Engineer: What surface of the target does the binder cover?

Analyst: It lies across a sheet of strands and the neighbouring loops on a head-tail adaptor protein from Hyphomicrobiales. The binder is a 76-residue minibinder that approaches with two helices. All structures and outcomes here are computed predictions, with no experiment behind them.

Engineer: The target sequence is: MTIGQMQELVVPEQYVAGGDDGYGNPGPGIWTGVEAWARIQPLKGSETVIAARLSGKQPVVIHLRWTPDLSDMTTAWRVRHADSGVIYDIKSVANMDEKREFLELLAERIT

The starting binder, our initial reference, is: QQQEEEEEEAEEAEEAFIISSHKAHHPLHMQQRKAVRQNKGLSKEEKYEQREALWDQFVDAFSNAVQAYEEAAAQQ

Predicted starting complex, target first:
Amino acid sequence: MTIGQMQELVVPEQYVAGGDDGYGNPGPGIWTGVEAWARIQPLKGSETVIAARLSGKQPVVIHLRWTPDLSDMTTAWRVRHADSGVIYDIKSVANMDEKREFLELLAERIT
Amino acid sequence: QQQEEEEEEAEEAEEAFIISSHKAHHPLHMQQRKAVRQNKGLSKEEKYEQREALWDQFVDAFSNAVQAYEEAAAQQ
């Protein structure tokens, strides 16, 4: 039950490419981010359609409180659920109102 | 092989629809939130509660659109 409450601890993460080895070869990159409280709401689907999705991917809406640390979030970022390690691929980013109070993400579980 | 390619294309089309549906529904949701924000007859708590209800309505409308798409696609 996540409706009406931001009870999930997540980490919106940006991929930061690794450093140069001095010859133009980047090292391994890392995902870096800050913890945030979020609400995660899976989209509903029919029983028949859900059963036909063999990939196991499920679209979700993630609601976050806006902060300056998240102001640059794009679909290149991801969201990691802190407790379970589940990764969500961000498919769309929207600000829910003009006052920069909330962010709304369409995402898809990939793990 | 042919079936696997068709499944990938269907998944990509569904993903594109979901993204497009999100982008189509978001402006309406923002308009509704603006109306609540501008309603001076509401307390701060009432505005919060109404905006929470609008979130739920937006998610429901979005989910219903996706479900309808998926059901239509499954009957093809």

Does V59W, in the binder's second helix, hurt or help binding?

Analyst: It hurts, by prediction. Val59 rests against target Gln41, and the tryptophan variant has no reliable pose, perhaps because the ring is too bulky there.

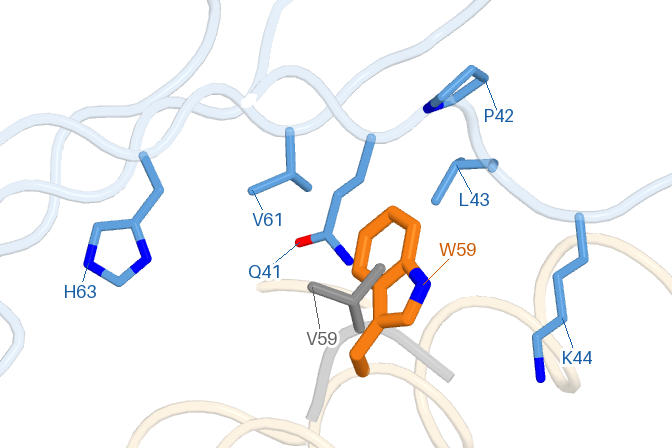
V59W near target Gln41 and Val61, with the old side chain gray, the new one orange and target residues blue. These views use one predicted model apiece and draw its polar contacts as dashes; the text counts only contacts that most of the models share.

Engineer: Suppose I say K34V/R37F, in the first helix, impairs recognition. True?

Analyst: True, recognition is predicted to suffer. Lys34 only grazes target Glu98, but Arg37 forms a salt bridge with it and leans on target Lys99. No dependable pose emerges, and neither mutation can be blamed alone.

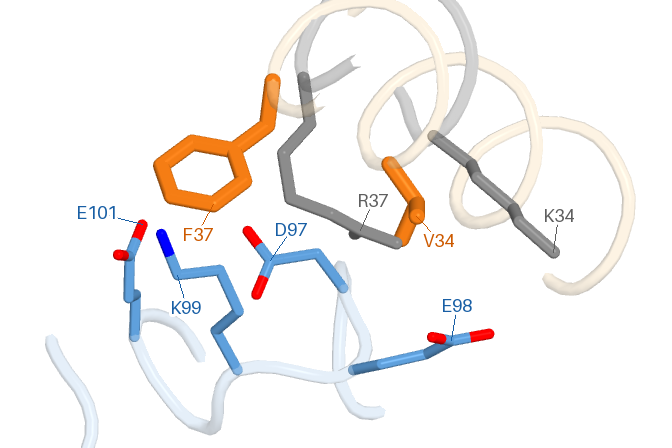
K34V/R37F laid onto the reference pose, near target Glu98 and Lys99.

Engineer: What does H22L do to binding?

Analyst: Decline, and a large predicted one. His22, in the first helix, hydrogen-bonds to target Ser92 and Glu104 and packs against target Leu106. Leucine offers neither polar atoms nor a flat ring, which may explain why the pose becomes uncertain.

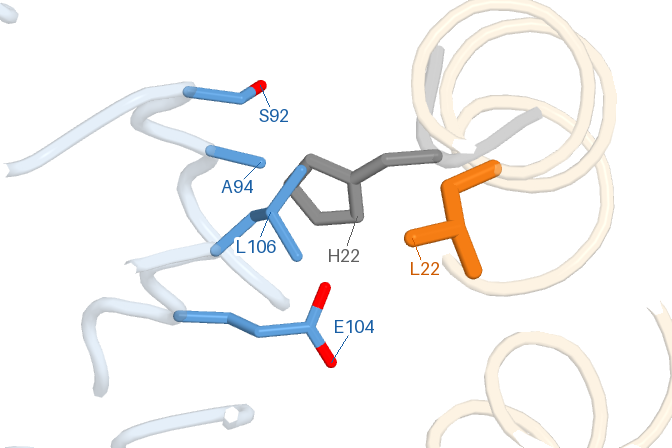
H22L laid onto the reference pose, near target Ser92, Glu104 and Leu106.

Engineer: How would you describe the impact of E7M/S63G?

Analyst: Negligible, most likely, so the reference stays. Met7 settles against target Leu54, which Glu7 only brushes. Ser63, in the second helix, touches target Leu43 and Lys44 and hydrogen-bonds to the latter's backbone, while glycine keeps only faint contact. Gain and loss may cancel.

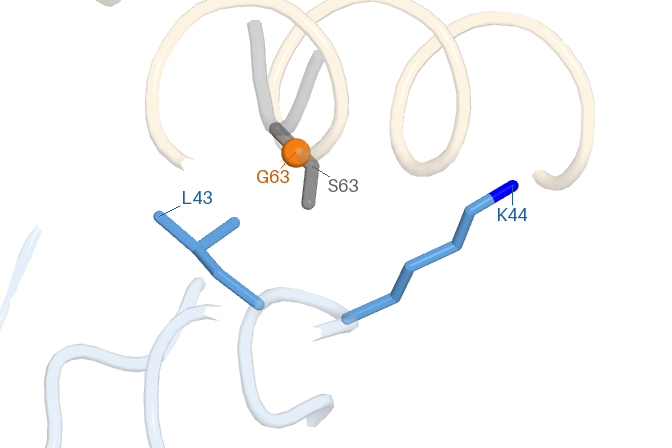
S63G beside target Leu43 and Lys44.

Engineer: Does I19P/H22Y help or hurt?

Analyst: It hurts predicted binding badly, leaving no trustworthy pose. Ile19 lies against target Lys91 and Leu106, and proline tends to break helices, so tyrosine at 22 cannot be judged separately.

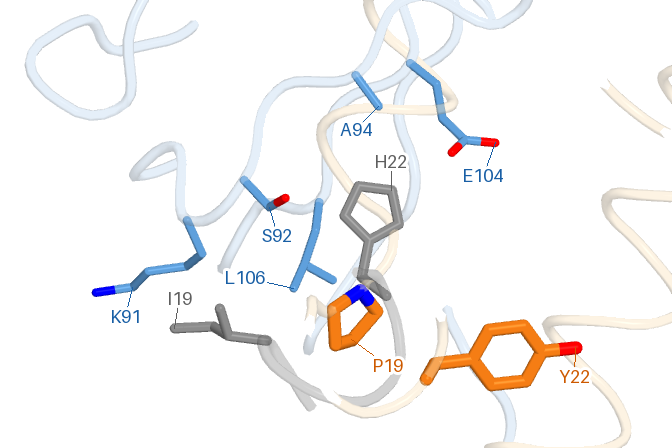
I19P/H22Y laid onto the reference pose, near target Lys91, Ser92 and Leu106.

Engineer: Would E7S/R37L impair recognition?

Analyst: Yes, severely in the prediction, with no settled pose. Glu7 makes little contact, while leucine cannot reproduce Arg37's salt bridge to target Glu98. Both variants with a hydrophobic residue at 37 fare poorly, though each carries another mutation.

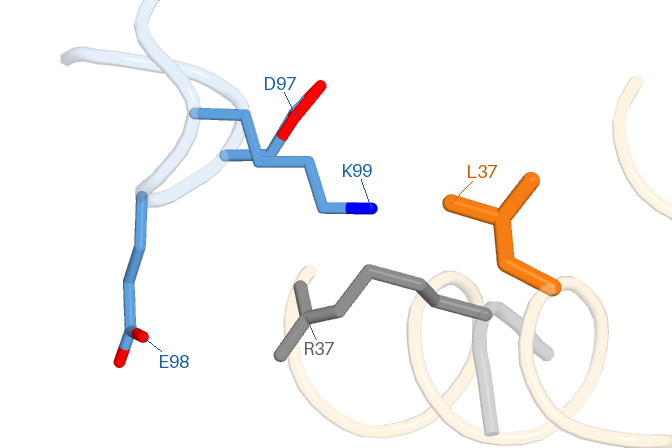
R37L near target Glu98 and Lys99.

Engineer: What is the consequence of H26R/E52D?

Analyst: None to speak of is predicted, and the reference stands. Arg26 keeps the histidine's packing on target Ala94 but loses its hydrogen bond to the backbone of target Asn95. Asp52 preserves the salt bridge to target Arg39. Elsewhere, binder Trp55 gains target Gln41 while binder His22 loses target Ser92.

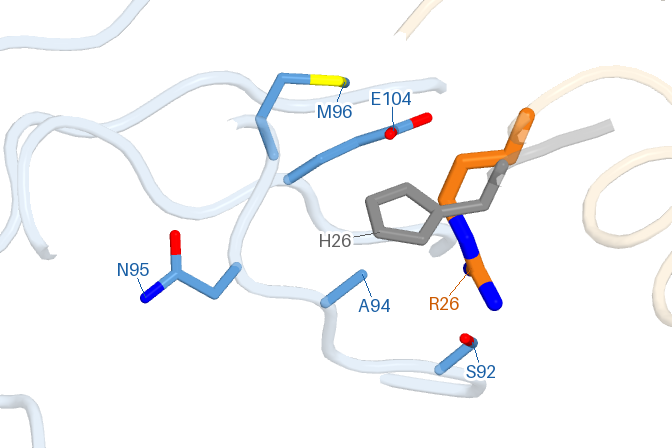
H26R near target Ala94 and Asn95.

Engineer: What impact does R51S/S63A have?

Analyst: Strongly negative, most likely, with no credible pose. Arg51 has no steady target contact, and alanine removes Ser63's hydroxyl. Yet glycine at 63 is tolerated alongside E7M, so the lost hydrogen bond is an incomplete explanation.

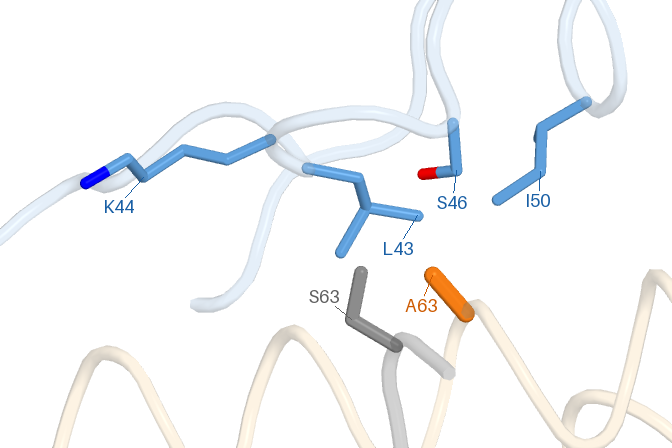
S63A beside target Leu43 and Lys44.

Engineer: Does Y48K/A74L hurt or help?

Analyst: It helps predicted binding greatly and becomes the reference. Neither second-helix position has a steady target contact beforehand, and afterwards Lys48 merely grazes target Thr2. Binder Trp55 gains target Gln41, and binder Glu14 trades its salt bridge with target Arg53 for packing on Leu54. These shifts hardly explain so large a gain.

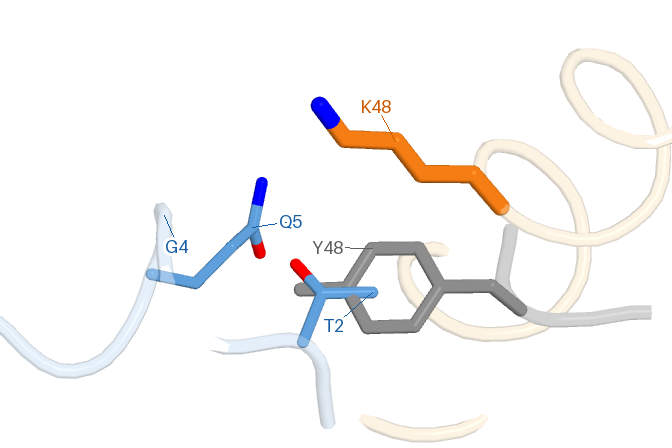
Y48K near target Thr2 and Gln5.

Engineer: Is it true that W55F impairs recognition?

Analyst: Not true; predicted recognition holds steady, and the reference keeps tryptophan. Both rings cover target Arg39, Gln41, Val61 and His63, so the smaller one seems sufficient. The salt bridge to Arg39 passes from binder Glu52 to Asp56.

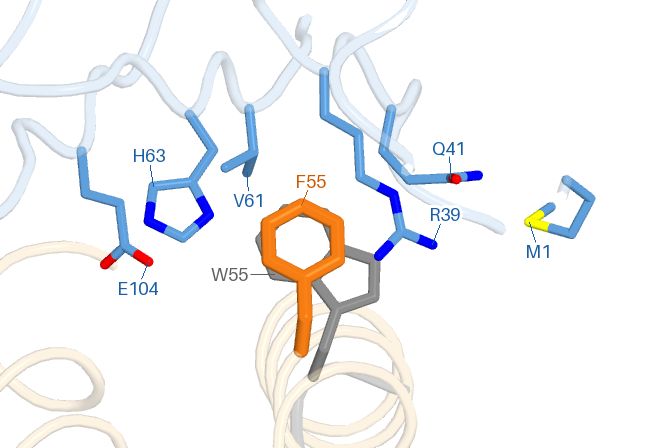
W55F among target Arg39, Gln41, Val61 and His63.

Engineer: Can you sum up K48A/R51K?

Analyst: Decline, as modelled. Binder Lys48 and Arg51 lose their light touches on target Thr2 and Met1, and binder Phe58 loses target Val61. These peripheral residues may matter more than their sparse contacts suggest.

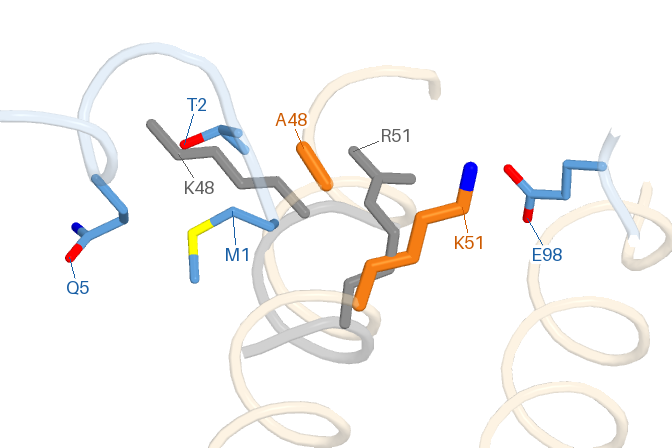
K48A/R51K near target Met1 and Thr2.

Engineer: How would you rate the impact of S63W/L74D?

Analyst: Very negative, most likely, and the pose is unresolved. Tryptophan may crowd the target's Lys44 loop, where serine fits closely. Leu74 has no steady target contact, but aspartate could weaken its helix, so either may contribute.

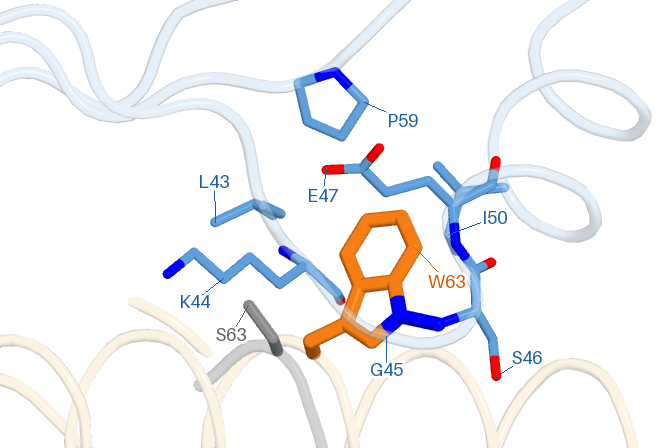
S63W beside target Leu43, Lys44 and Gly45.

Engineer: Does E11Q, in the first helix, help or hurt?

Analyst: It hurts predicted binding. Glu11 packs against target Leu54 and Ser55, whereas glutamine only skims Ser55, and binder Trp55 loses target Gln41. With no salt bridge involved, why the charge should matter is unclear.

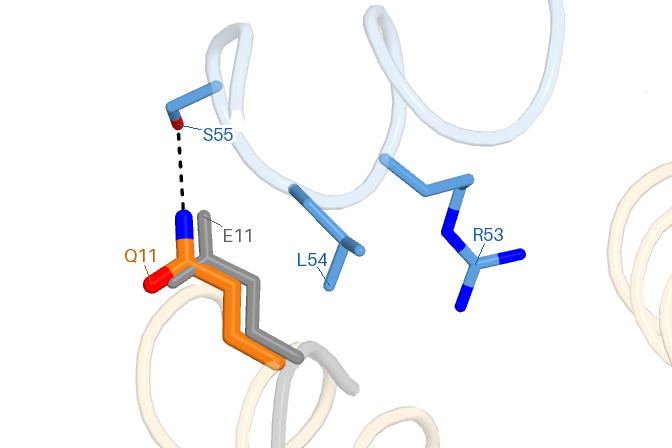
E11Q near target Leu54 and Ser55.

Engineer: Say H22F/R37E impairs recognition. True?

Analyst: Not true; predicted recognition improves, making this the reference. Phe22 gives up histidine's hydrogen bonds but spreads over target Ser92, Ala94, Leu105 and Leu106, a largely nonpolar patch that plausibly suits a flat ring. Arg37 by now sits near the like charge of target Lys99, and Glu37 has a similar clash with target Glu101. Binder Met30 gains target Phe102, while binder Phe58 loses packing. The two mutations share the credit.

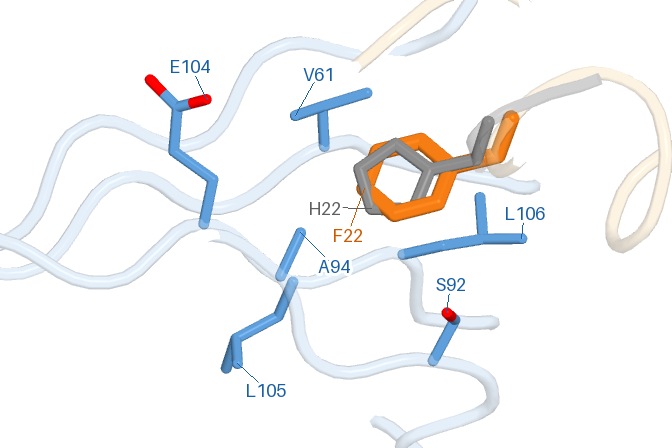
H22F among target Ser92, Ala94, Leu105 and Leu106.

Engineer: What does W55F do on this reference?

Analyst: Improvement is predicted, and it is carried forward. Phe55 keeps target Arg39, Val61, His63 and Glu104 and adds Gln41, while binder Phe22 and Val59 both reach target Val61. The smaller ring may let the helices settle closer. Since the same mutation is neutral earlier, its value seems to depend on its surroundings.

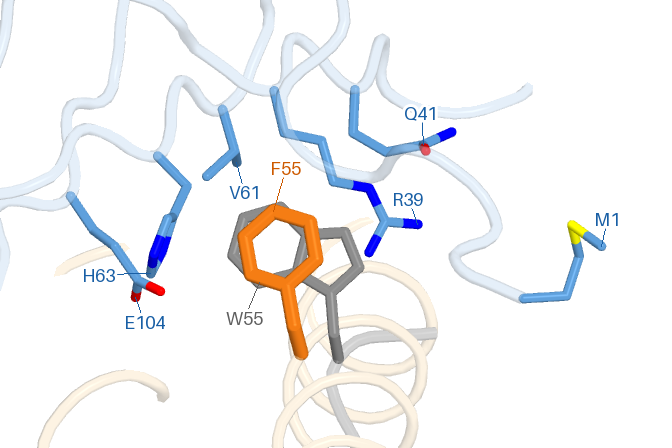
W55F among target Arg39, Gln41, Val61, His63 and Glu104.

Engineer: What is the impact of E14F, in the first helix?

Analyst: Positive, most likely, and it joins the reference. Glu14 packs on target Leu54, whereas Phe14 only brushes target Pro59 and Glu108. The benefit may be indirect: binder Glu15 gains a salt bridge to target Lys57, binder Ile18 meets target Glu108, and binder Gln67 meets target Gly45. Against that, binder Glu11 loses target Leu54 and binder Phe22 loses target Val61.

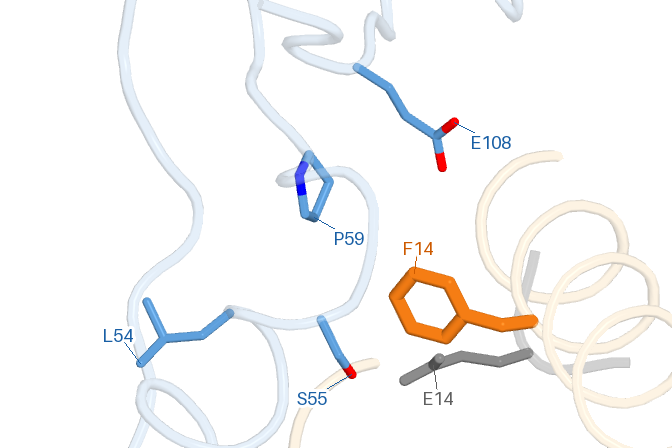
E14F near target Leu54, Pro59 and Glu108.

Engineer: Does S63E hurt or help?

Analyst: It hurts predicted binding sharply. Glutamate keeps serine's contacts with target Leu43 and Lys44, including the backbone hydrogen bond, so local contacts don't explain it. The longer side chain may shift the binder, since its Glu15, Met30 and Val59 lose target Lys57, Phe102 and Val61 respectively.

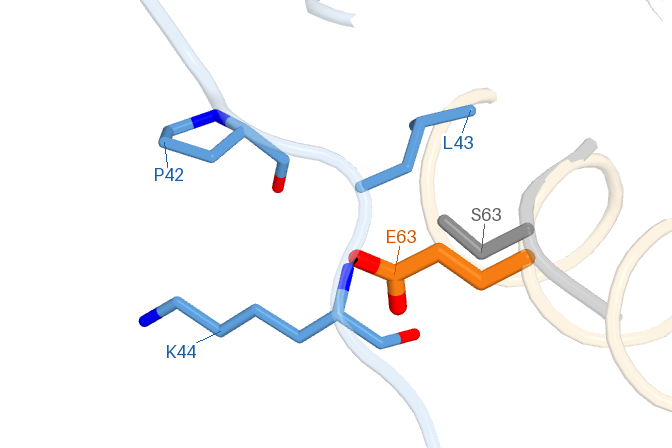
S63E beside target Leu43 and Lys44.

Engineer: Would D56A/F58L, in the second helix, impair recognition?

Analyst: Yes, the predicted loss is large. Alanine removes Asp56's salt bridge to target Arg39. Phe58 lightly touches target Val61 and Glu104, and leucine retains only the latter. Binder Phe22 picks up both, but binder Met30 loses target Phe102. The salt bridge is a plausible cause, though it isn't isolated.

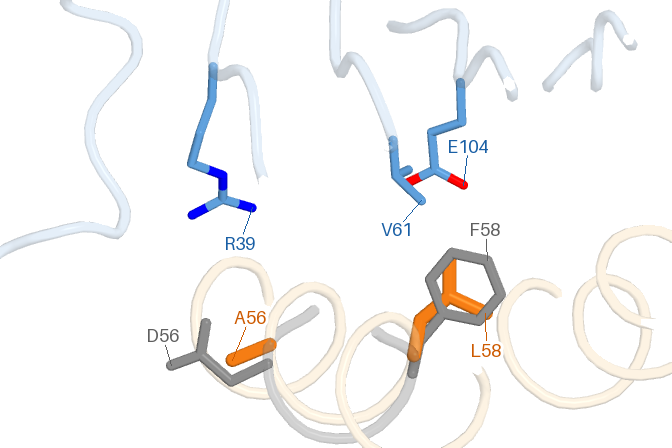
D56A/F58L near target Arg39, Val61 and Glu104.

Engineer: What is your word for F22W/R33M?

Analyst: Decline, by prediction. Compared with phenylalanine, Trp22 adds target Val61, Glu104 and a hydrogen bond to Ser92, but leaves Ala94. Position 33 moves from target Phe102 to Met96, and binder Ile18 loses target Glu108. Despite further new contacts, including a salt bridge from binder Lys34 to target Asp97, the first helix may sit less well.

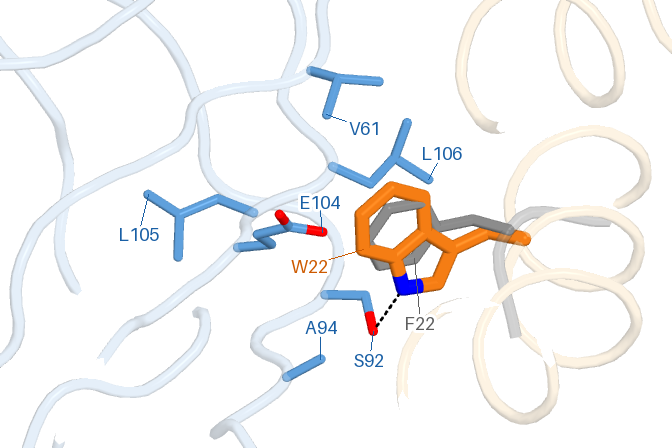
F22W near target Val61, Ser92, Glu104 and Leu106.

Engineer: Which design comes out best overall?

Analyst: The one carrying E14F/H22F/R37E/Y48K/W55F/A74L, with a confident modelled interface and far better predicted binding than the start.

Its sequence is: QQQEEEEEEAEEAFEAFIISSFKAHHPLHMQQRKAVEQNKGLSKEEKKEQREALFDQFVDAFSNAVQAYEEAALQQ

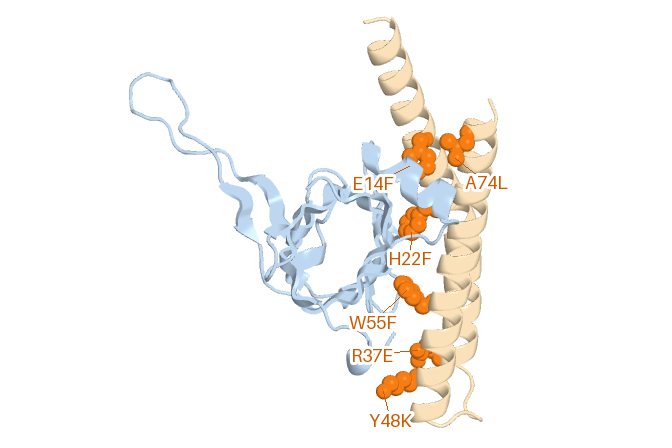
The final complex, with the target pale blue, the binder pale orange and side chains that differ from the start as orange spheres.

Engineer: So what does this target want from a binder?

Analyst: The predictions favor a hydrophobic centre on the sheet. Binder Phe22 covers target Ala94 and Leu106, Phe55 spans target Arg39 to His63 across neighbouring strands, and Ile18, Val59 and Phe62 fill in around target Leu106 and Val61. Phenylalanine at 14 is also favored, perhaps indirectly.

Around that centre, the best design pairs binder Glu15, Asp56, Asp60 and Glu70 with target Lys57 and Lys91, Arg39, Lys44 and Arg53 respectively. The predictions also favor keeping binder Glu11 and a small serine at 63.

They disfavor leucine at 22, tryptophan at 59 and glutamate at 63. Proline at 19, hydrophobic residues at 37 and losing Asp56 or Lys48 also look risky, though that evidence comes only from paired mutations.